# Side-chain replacements in a minibinder against RlpA

The target is the probable endolytic peptidoglycan transglycosylase RlpA from a Verrucomicrobiae bacterium.

Target sequence: MTEKWYALTGLAALAFLGVSCQSTSLTNSDFYEPARSSHGETQHGSASWYSVRTNGRRTASGVPLSDHEYTAAHRSLPFGTLVKVTNQRNGRSQIVRITDRGPYIRGRIIDVSKKTADELDMVRSGVIPVEIEVLRAPNQA

Starting binder sequence: SEEEKIMKARRIFFRLMSALDNPDLFEEIAEEFKKFLESIEDEAERRRVFLFGAQTAMEELDDEYEKVALKLVQKMYRDNIQ

The two are predicted to dock like this:
């Protein structure tokens, strides 16, 4: 707590005064790291979940967020990619469709819909260790 | 409370990042942020909410995205605070 307050004050000052020397346009390439469509690719990290209440209904793909669909946000996988998410603590898994971007928090590799979080038994925990496996890219028949 | 406002600002910063490859969505969220900040009548509180919201997001952020997130924070500061 105390450390956070001091760091917050110092970093904010630097962000607005010391490093703001040019107003460069943001481009998708500055942080965009598009995953290539590949079957069987796996990633390990943590997952959280999000809901219409906290996010609203707008997603980066344009597909509305619903608390009743199996969807997720991923930093770079193409929208429409099918991914199997496995809760590493209890072994439960669910297939989701990537419809959104993020999360950007350190160690967090996927945010799943409320319905997916229910299926994975992760709503109470909030954040769980996961494995995700790419099953199908959107451009495959 | 001011803390709730700070956490809302943090959440909006991450939503802006998620929309960087969808300009229409980005502008909608940016307008939402502008309206939210304008609803804070006290200028000192508005600046604190912005600054601490941005700081909290930057502290949690994966280092890979630090440069882009800083550019985003600088843009939002110019558009909403300056």
């Amino acid at each position: 707590m105390t450390e956070k307050w001091y760091a917050l004050t110092g970093l904010a000052a630097l962000a607005f005064l010391g490093v703001s020397c040019q107003s460069t346009s943001l481009t998708n390439s500055d942080f965009y790291e598009p995953a290539r469509s590949s079957h069987g690719e796996t990633q390990h990290g943590s997952a959280s979940w999000y809901s219409v209440r906290t996010n609203g209904r707008r997603t980066a793909s344009g597909v509305p967020l619903s608390d009743h669909e199996y969807t997720a946000a991923h930093r770079s996988l193409p929208f429409g990619t099918l991914v199997k998410v496995t809760n590493q603590r209890n072994g439960r898994s669910q297939i989701v469709r990537i419809t959104d971007r993020g999360p950007y928090i350190r160690g967090r590799i996927i945010d799943v819909s409320k319905k997916t979080a229910d299926e994975l038994d992760m709503v109470r925990s909030g954040v769980i260790p996961v494995e995700i496996e790419v099953l199908r890219a959107p451009n495959q028949a | 409370s001011e803390e709730e406002k700070i956490m809302k600002a943090r959440r909006i910063f991450f939503r802006l990042m998620s929309a960087l490859d969808n300009p229409d969505l980005f502008e909608e969220i940016a307008e939402e942020f502008k309206k939210f900040l304008e609803s804070i009548e006290d200028e000192a509180e508005r600046r604190r909410v912005f600054l601490f919201g941005a700081q909290t997001a930057m502290e949690e952020l994966d280092d890979e995205y630090e440069k882009v997130a800083l550019k985003l924070v600088q843009k939002m500061y110019r558009d909403n605070i300056q």

All structures and effects on binding described here come from computation, not from experiment.

## The region around target Arg75 and Ile105

The first round makes the replacement Glu64Arg, at a binder loop residue that only grazes target Arg75. The variant ranks lower than the starting design. The pose shifts and binder Ser18 gains a hydrogen bond to the backbone of target Arg101, but the new arginine lies close to target Arg75, and repulsion between the two probably outweighs that gain.

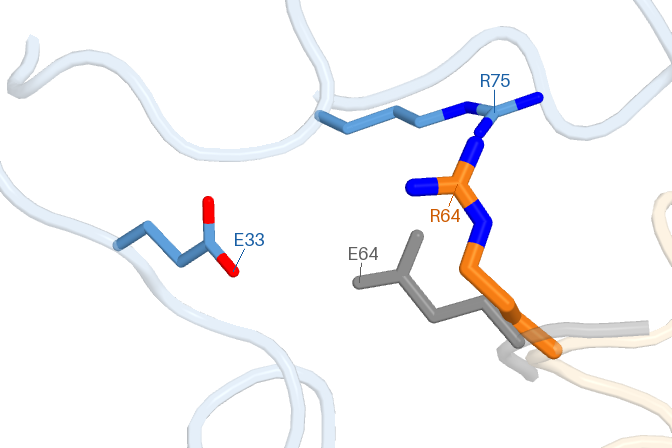
Glu64Arg near target Glu33 and Arg75, with the old side chain in gray, the new one in orange and target residues in blue. Only one of the repeated predictions is pictured each time, with dashes for its possible hydrogen bonds; only those that persist from model to model count as bonds in the text.

Round 2 tests Phe14Leu in helix 1, where the phenylalanine rests against target Tyr104 and Ile105. Predicted binding is much weaker, and no reliable pose emerges. Leucine is also hydrophobic, so the patch seems to need the size or flat face of the ring.

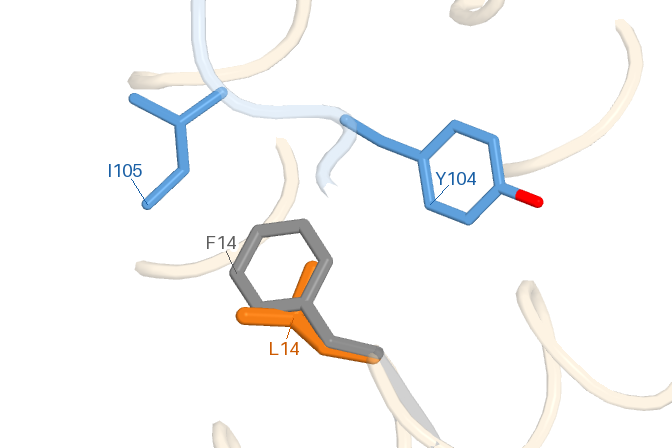
Phe14Leu, overlaid on the earlier pose, with target Tyr104 and Ile105.

In round 3, Glu60Lys changes a helix 3 residue that packs against target Ile105 and shares a backbone-to-backbone hydrogen bond with target Arg106. Computed binding goes down sharply, leaving the binder's placement uncertain. Lysine could in principle make the same backbone bond, which suggests that reversing the charge near an arginine is the problem.

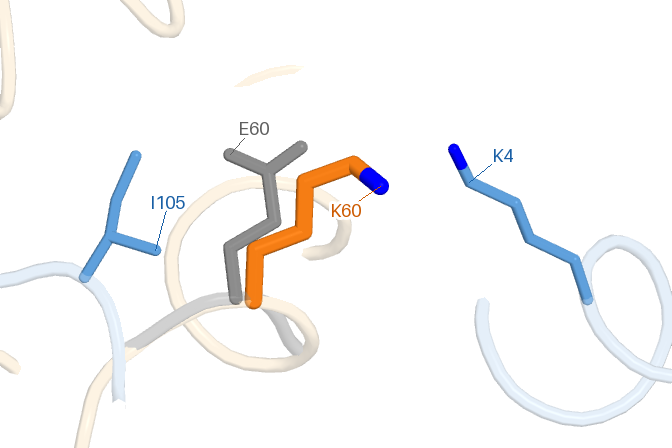
Glu60Lys, overlaid on the earlier pose, with target Lys4 and Ile105.

## The edge facing target Arg58 and Arg101

Round 4 introduces Glu28Gly in helix 2, where the glutamate forms a salt bridge with target Arg58. The variant scores far below the starting design and has no dependable pose. Glycine removes the charge pair and tends to loosen helices, and either effect could be responsible.

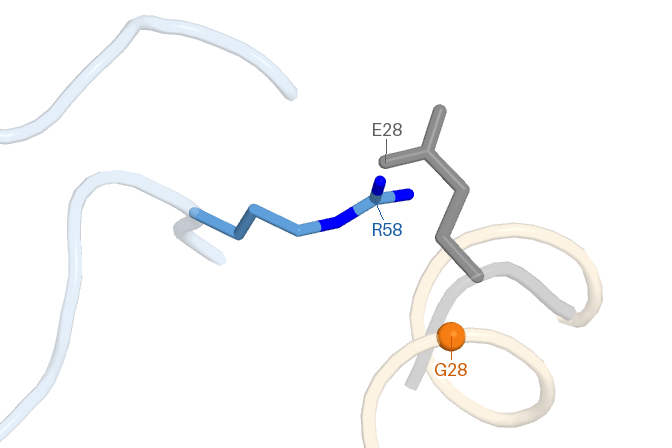
Glu28Gly with target Arg58.

Asp21Gly, in round 5, alters the loop after helix 1. The aspartate makes a salt bridge with target Arg101 and, through its backbone, a hydrogen bond to target Asn28. Predicted binding is stronger, and this variant becomes the working design. Gly21 has no lasting target contact, but the pose shifts and binder Ser18 bonds to the backbone of target Arg101. A more flexible loop may let helix 1 settle better, although the same bond appeared in round 1 and is no guarantee of improvement.

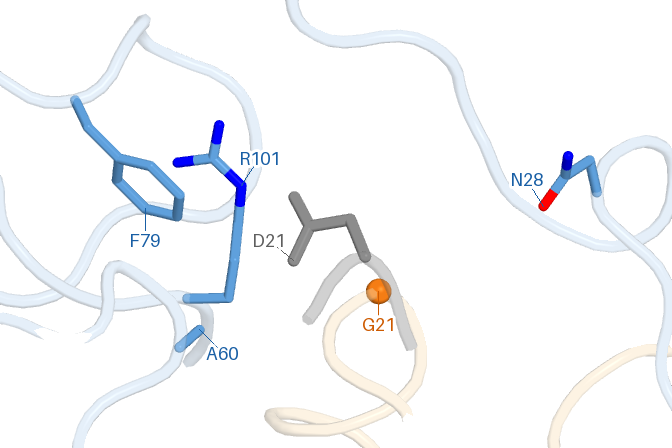
Asp21Gly with target Asn28, Ala60, Phe79 and Arg101.

## Helix faces and connecting loops

Round 6 combines Arg15Pro in helix 1 with Leu70Arg in helix 4. Binder Arg15 lies against target Asn55 and hydrogen-bonds to its backbone, whereas Leu70 has no persistent contact. The pair ranks far lower than the working design. In the shifted pose, Arg70 bonds to the backbone of target Phe16 and Leu17, but Pro15 holds no steady contact and binder Leu25 leaves target Thr59. Proline's disruption of a helix is a plausible cause, though the two effects cannot be separated.

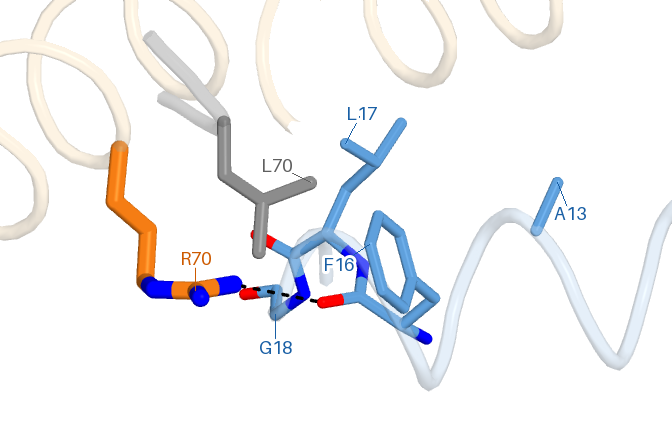
Leu70Arg with target Ala13, Phe16, Leu17 and Gly18.

Round 7 pairs Leu51Glu with Asp62Met. Leu51, in helix 3, merely brushes target Leu11. The loop residue Asp62 packs against target Arg75 and Arg106, forms a salt bridge with Arg75, and bonds backbone to backbone with target Tyr104. Together the replacements are expected to hurt greatly, and the complex cannot be modelled with confidence. Losing an acid between two arginines is a likely reason, but a new charge near target Leu11 may contribute.

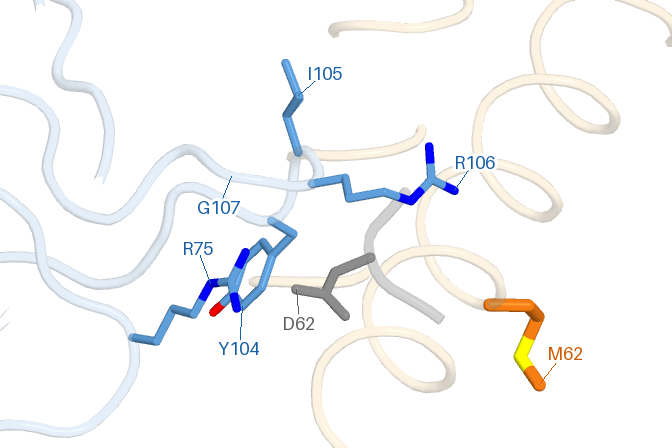
Asp62Met, overlaid on the earlier pose, with target Arg75, Tyr104, Ile105, Arg106 and Gly107.

Asn22Ala and Glu60Gln come together in round 8. The loop residue Asn22 hydrogen-bonds to the backbone of target Ala60, while Glu60 meets target Ile105 and Arg106 as before. Computed binding goes down. Ala22 hardly reaches its partner, whereas Gln60 keeps both the packing and the backbone bond. The pose moves, adding packing of binder Glu28 on target Arg58 and binder Leu51 on target Leu14. These gains apparently fail to offset the lost hydrogen bond, the lost charge, or both.

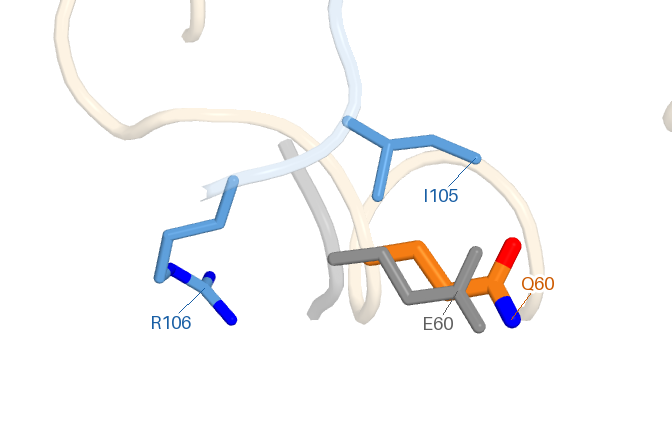
Glu60Gln with target Ile105 and Arg106.

Round 9 makes Leu51Trp and Tyr65Trp. Binder Leu51 has only its faint contact with target Leu11, while the loop residue Tyr65 lies against target Arg75 and Tyr104. The variant scores well below the working design, with no trustworthy pose. Tryptophan may be too bulky at either site.

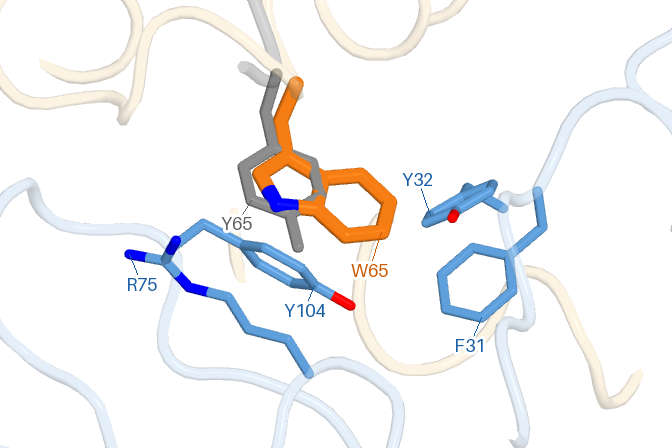
Tyr65Trp with target Phe31, Tyr32, Arg75 and Tyr104.

In round 10, Leu25Arg replaces a helix 2 residue that sits against target Arg58 and Thr59. Predicted binding is far weaker, and the binder finds no convincing position. Leucine can cover the nonpolar stem of the target arginine, whereas a second arginine probably brings repulsion.

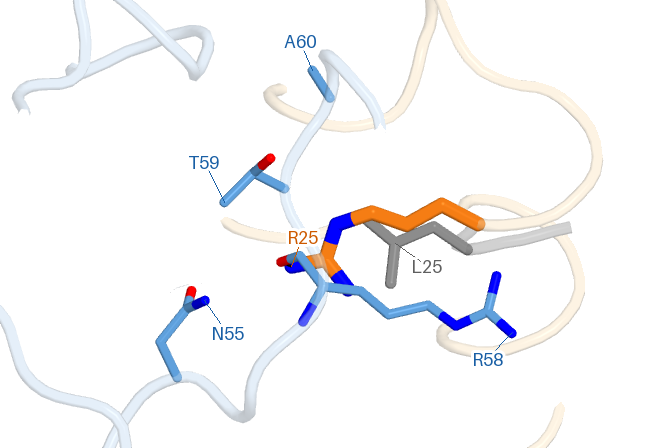
Leu25Arg with target Asn55, Arg58, Thr59 and Ala60.

## Helix 4 and other interface margins

Round 11 tries Leu70Glu alone, at the helix 4 position that lacks a steady target contact. The variant ranks about level with the working design and is not carried forward. Glu70 now packs against target Phe16, but an acid has little to gain from a nonpolar ring, which may explain the unchanged result.

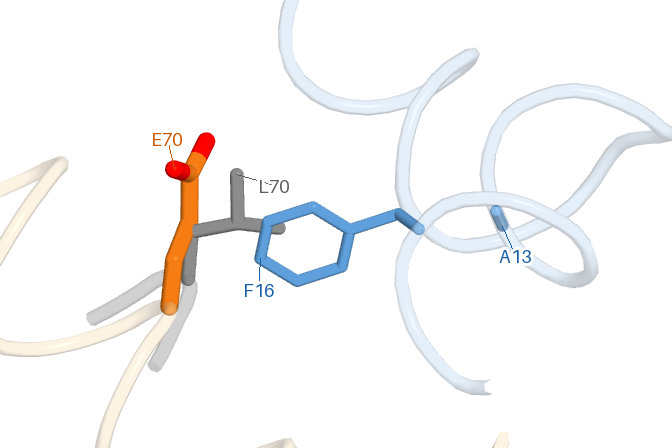
Leu70Glu with target Ala13 and Phe16.

Round 12 joins Lys67Glu and Tyr77Leu, both in helix 4 and neither in regular contact with the target. Computed binding goes up, and both replacements enter the working design. Neither new residue makes a steady contact, and binder Val68 loses its packing on target Asp30, so the contacts do not explain the gain. A more negative binder might suit the target's arginines, but neither replacement is tested alone.

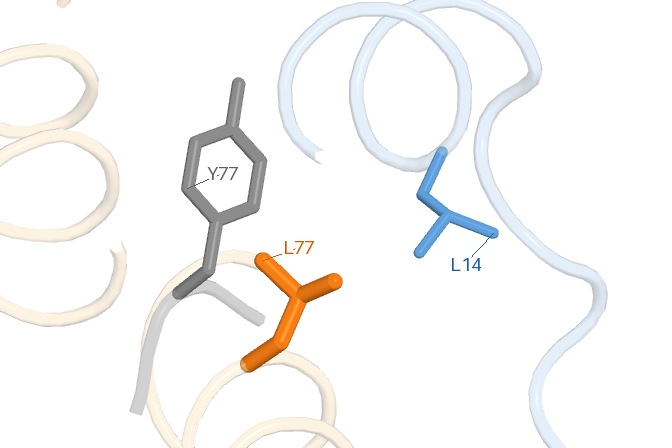
Tyr77Leu with target Leu14.

Asn22Leu and Val68Leu make up round 13. Binder Asn22 supplies the hydrogen bond to the backbone of target Ala60, and Val68, in helix 4, touches target Phe31 only lightly. The pair ranks much lower and yields no reliable pose. Like alanine, leucine cannot make the side-chain bond from position 22, though crowding at position 68 is also possible.

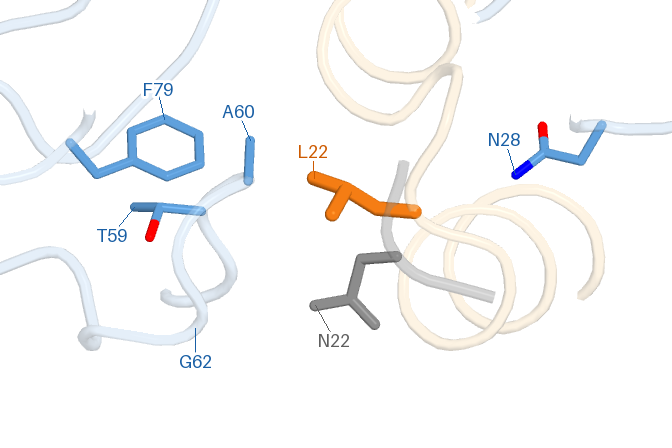
Asn22Leu with target Asn28, Thr59, Ala60, Gly62 and Phe79.

Round 14 changes neighbors in helix 3, with Glu59Arg and Glu60Asn. Both glutamates hydrogen-bond through their backbones to target Arg106, and Glu60 also packs on target Ile105. Predicted binding is markedly weaker. The pose shifts, Arg59 keeps only a glancing contact with target Arg106, and Asn60 retains its backbone bond but loses the packing. All three variants at position 60 remove its charge and rank lower, consistent with a preference for an acid, although only the lysine is tested alone.

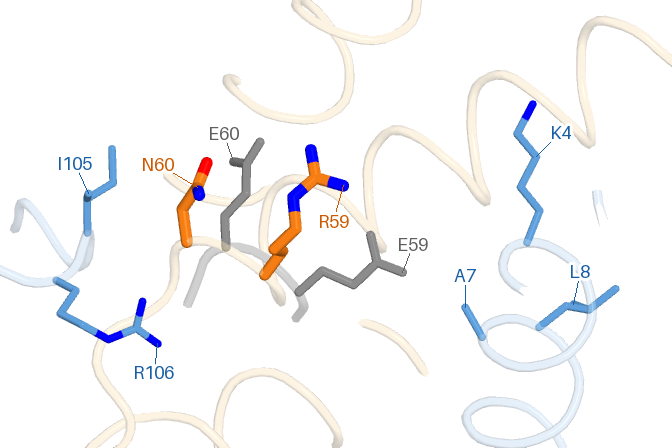
Glu60Asn and Glu59Arg with target Lys4, Ala7, Leu8, Ile105 and Arg106.

In round 15, Lys75Ala and Arg78Gln shorten two helix 4 side chains, which rest on target Leu26 and Cys21 respectively. The combination is expected to hurt considerably. The binder shifts, and neither new residue keeps a stable contact. The long stems of lysine and arginine probably provide reach that the shorter residues lack, but their separate contributions are unknown.

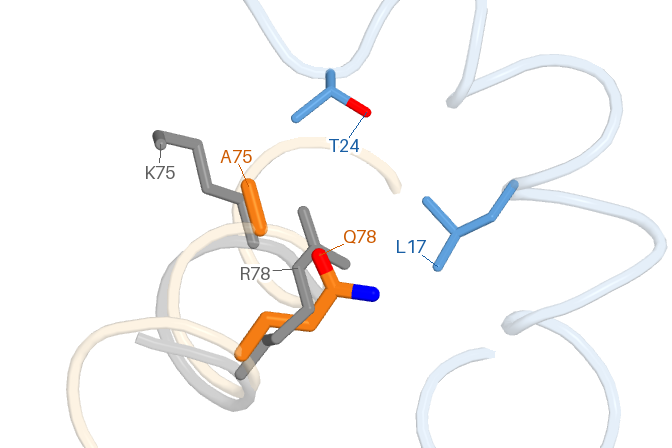
Arg78Gln and Lys75Ala, with the old binder overlaid on the new pose, beside target Leu17 and Thr24.

## The surface from target Arg101 and Tyr104 to Phe31

Round 16 makes Ser18Tyr in helix 1, where the serine packs against target Arg101 and hydrogen-bonds to its backbone. The variant scores far below the working design, and its pose is unresolved. Tyrosine also has a hydroxyl, but carries it beyond a large ring that probably cannot fit so close to the target backbone.

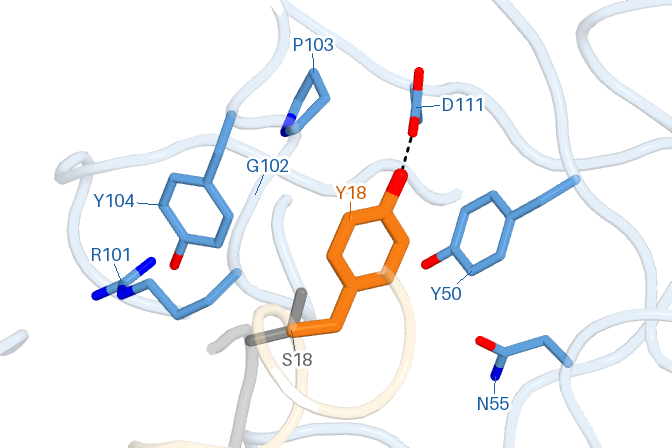
Ser18Tyr with target Tyr50, Asn55, Arg101, Gly102, Pro103, Tyr104 and Asp111.

Tyr65Arg, in round 17, concerns a binder loop residue now nestled among target Tyr32, Arg75 and Tyr104. Computed binding falls steeply, with no credible placement of the binder. Arginine gives up the ring and brings a positive charge toward target Arg75. The earlier tryptophan variant hints that shape matters too, although it carries a second replacement.

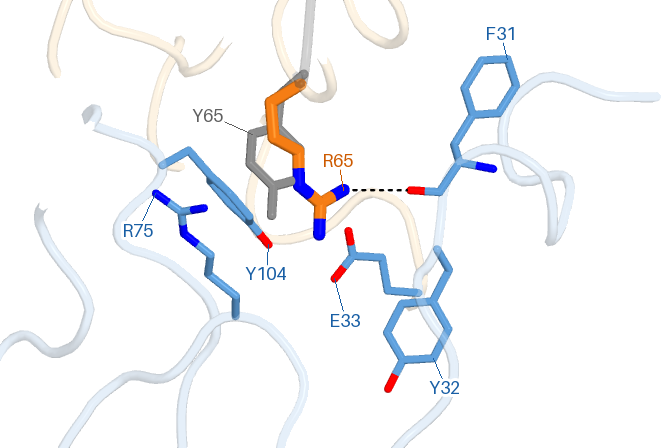
Tyr65Arg with target Phe31, Tyr32, Glu33, Arg75 and Tyr104.

Round 18 tests Leu61Val in the same loop, where leucine packs on target Tyr104 and its backbone hydrogen-bonds to target Arg106. The variant ranks higher and becomes the working design. Valine keeps both interactions in a shifted pose, so no new contact accounts for the gain. Its compact, branched side chain may let the loop sit more comfortably.

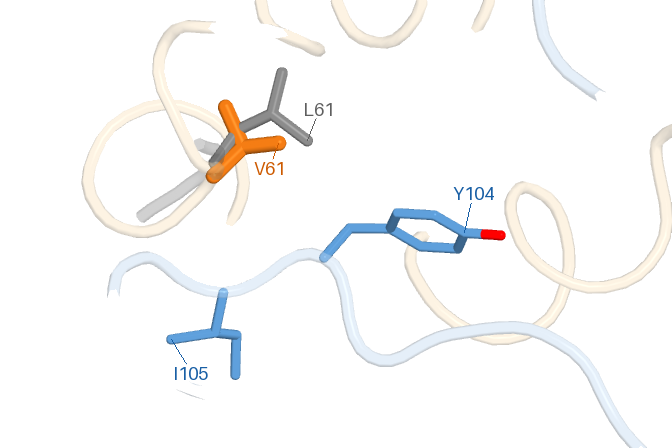
Leu61Val with target Tyr104 and Ile105.

In round 19, Leu20Thr alters a helix 1 residue that lies against target Leu26 and Phe31. Predicted binding is weaker, and the leucine is kept. Threonine still meets target Phe31 but loses Leu26, presumably because it is too short and polar to cover both.

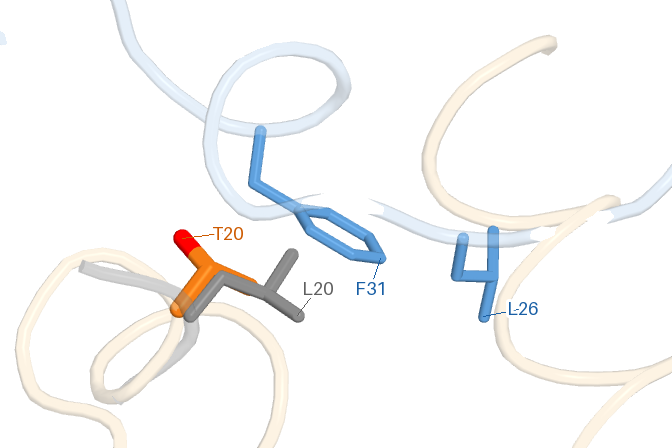
Leu20Thr with target Leu26 and Phe31.

## What the target asks of a binder

The best design carries Asp21Gly, Leu61Val, Lys67Glu and Tyr77Leu. It ranks far higher than the start, and its interface is predicted with confidence.

Final binder sequence: SEEEKIMKARRIFFRLMSALGNPDLFEEIAEEFKKFLESIEDEAERRRVFLFGAQTAMEEVDDEYEEVALKLVQKMLRDNIQ

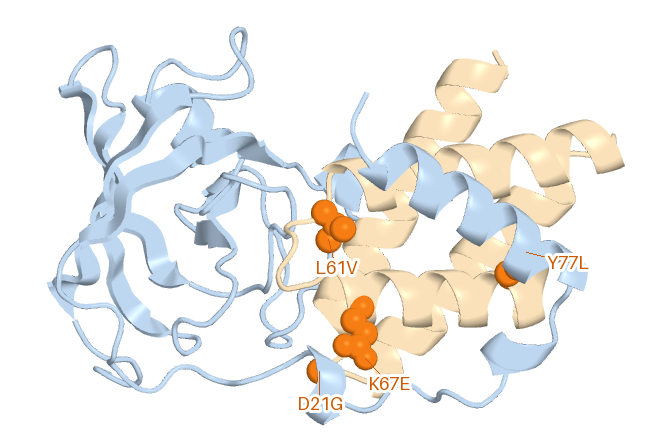
The final complex, with the target in pale blue, the binder in pale orange and side chains that differ from the start as orange spheres.

The predictions favor a closely fitted cover over target Tyr104 and Ile105, with binder Phe14 and Tyr65 as the rings and Val61 as a compact nonpolar neighbor. Backbone hydrogen bonds from binder positions 59 to 62 hold target Tyr104 and Arg106 alongside. Binder Leu20 suits target Leu26 and Phe31, and binder Leu25 suits target Arg58 and Thr59.

Acids are favored at binder position 28, opposite target Arg58, and at position 60, near target Arg106. Position 21 is an exception, where glycine scores above a salt-bridging aspartate. Where the target offers the backbone of Arg101, the small polar binder Ser18 is preferred. Evidence from paired replacements, which is less certain, supports keeping binder Asp62 against target Arg75, binder Arg15 and Asn22 as hydrogen-bond partners, and long side chains at binder positions 75 and 78.

The changes predicted to be worth avoiding are positive charges at binder positions 25, 60, 64 and 65, a bulky residue at 18, and smaller side chains at 14 and 20. Glycine or proline within the contacting helices also appears unfavorable.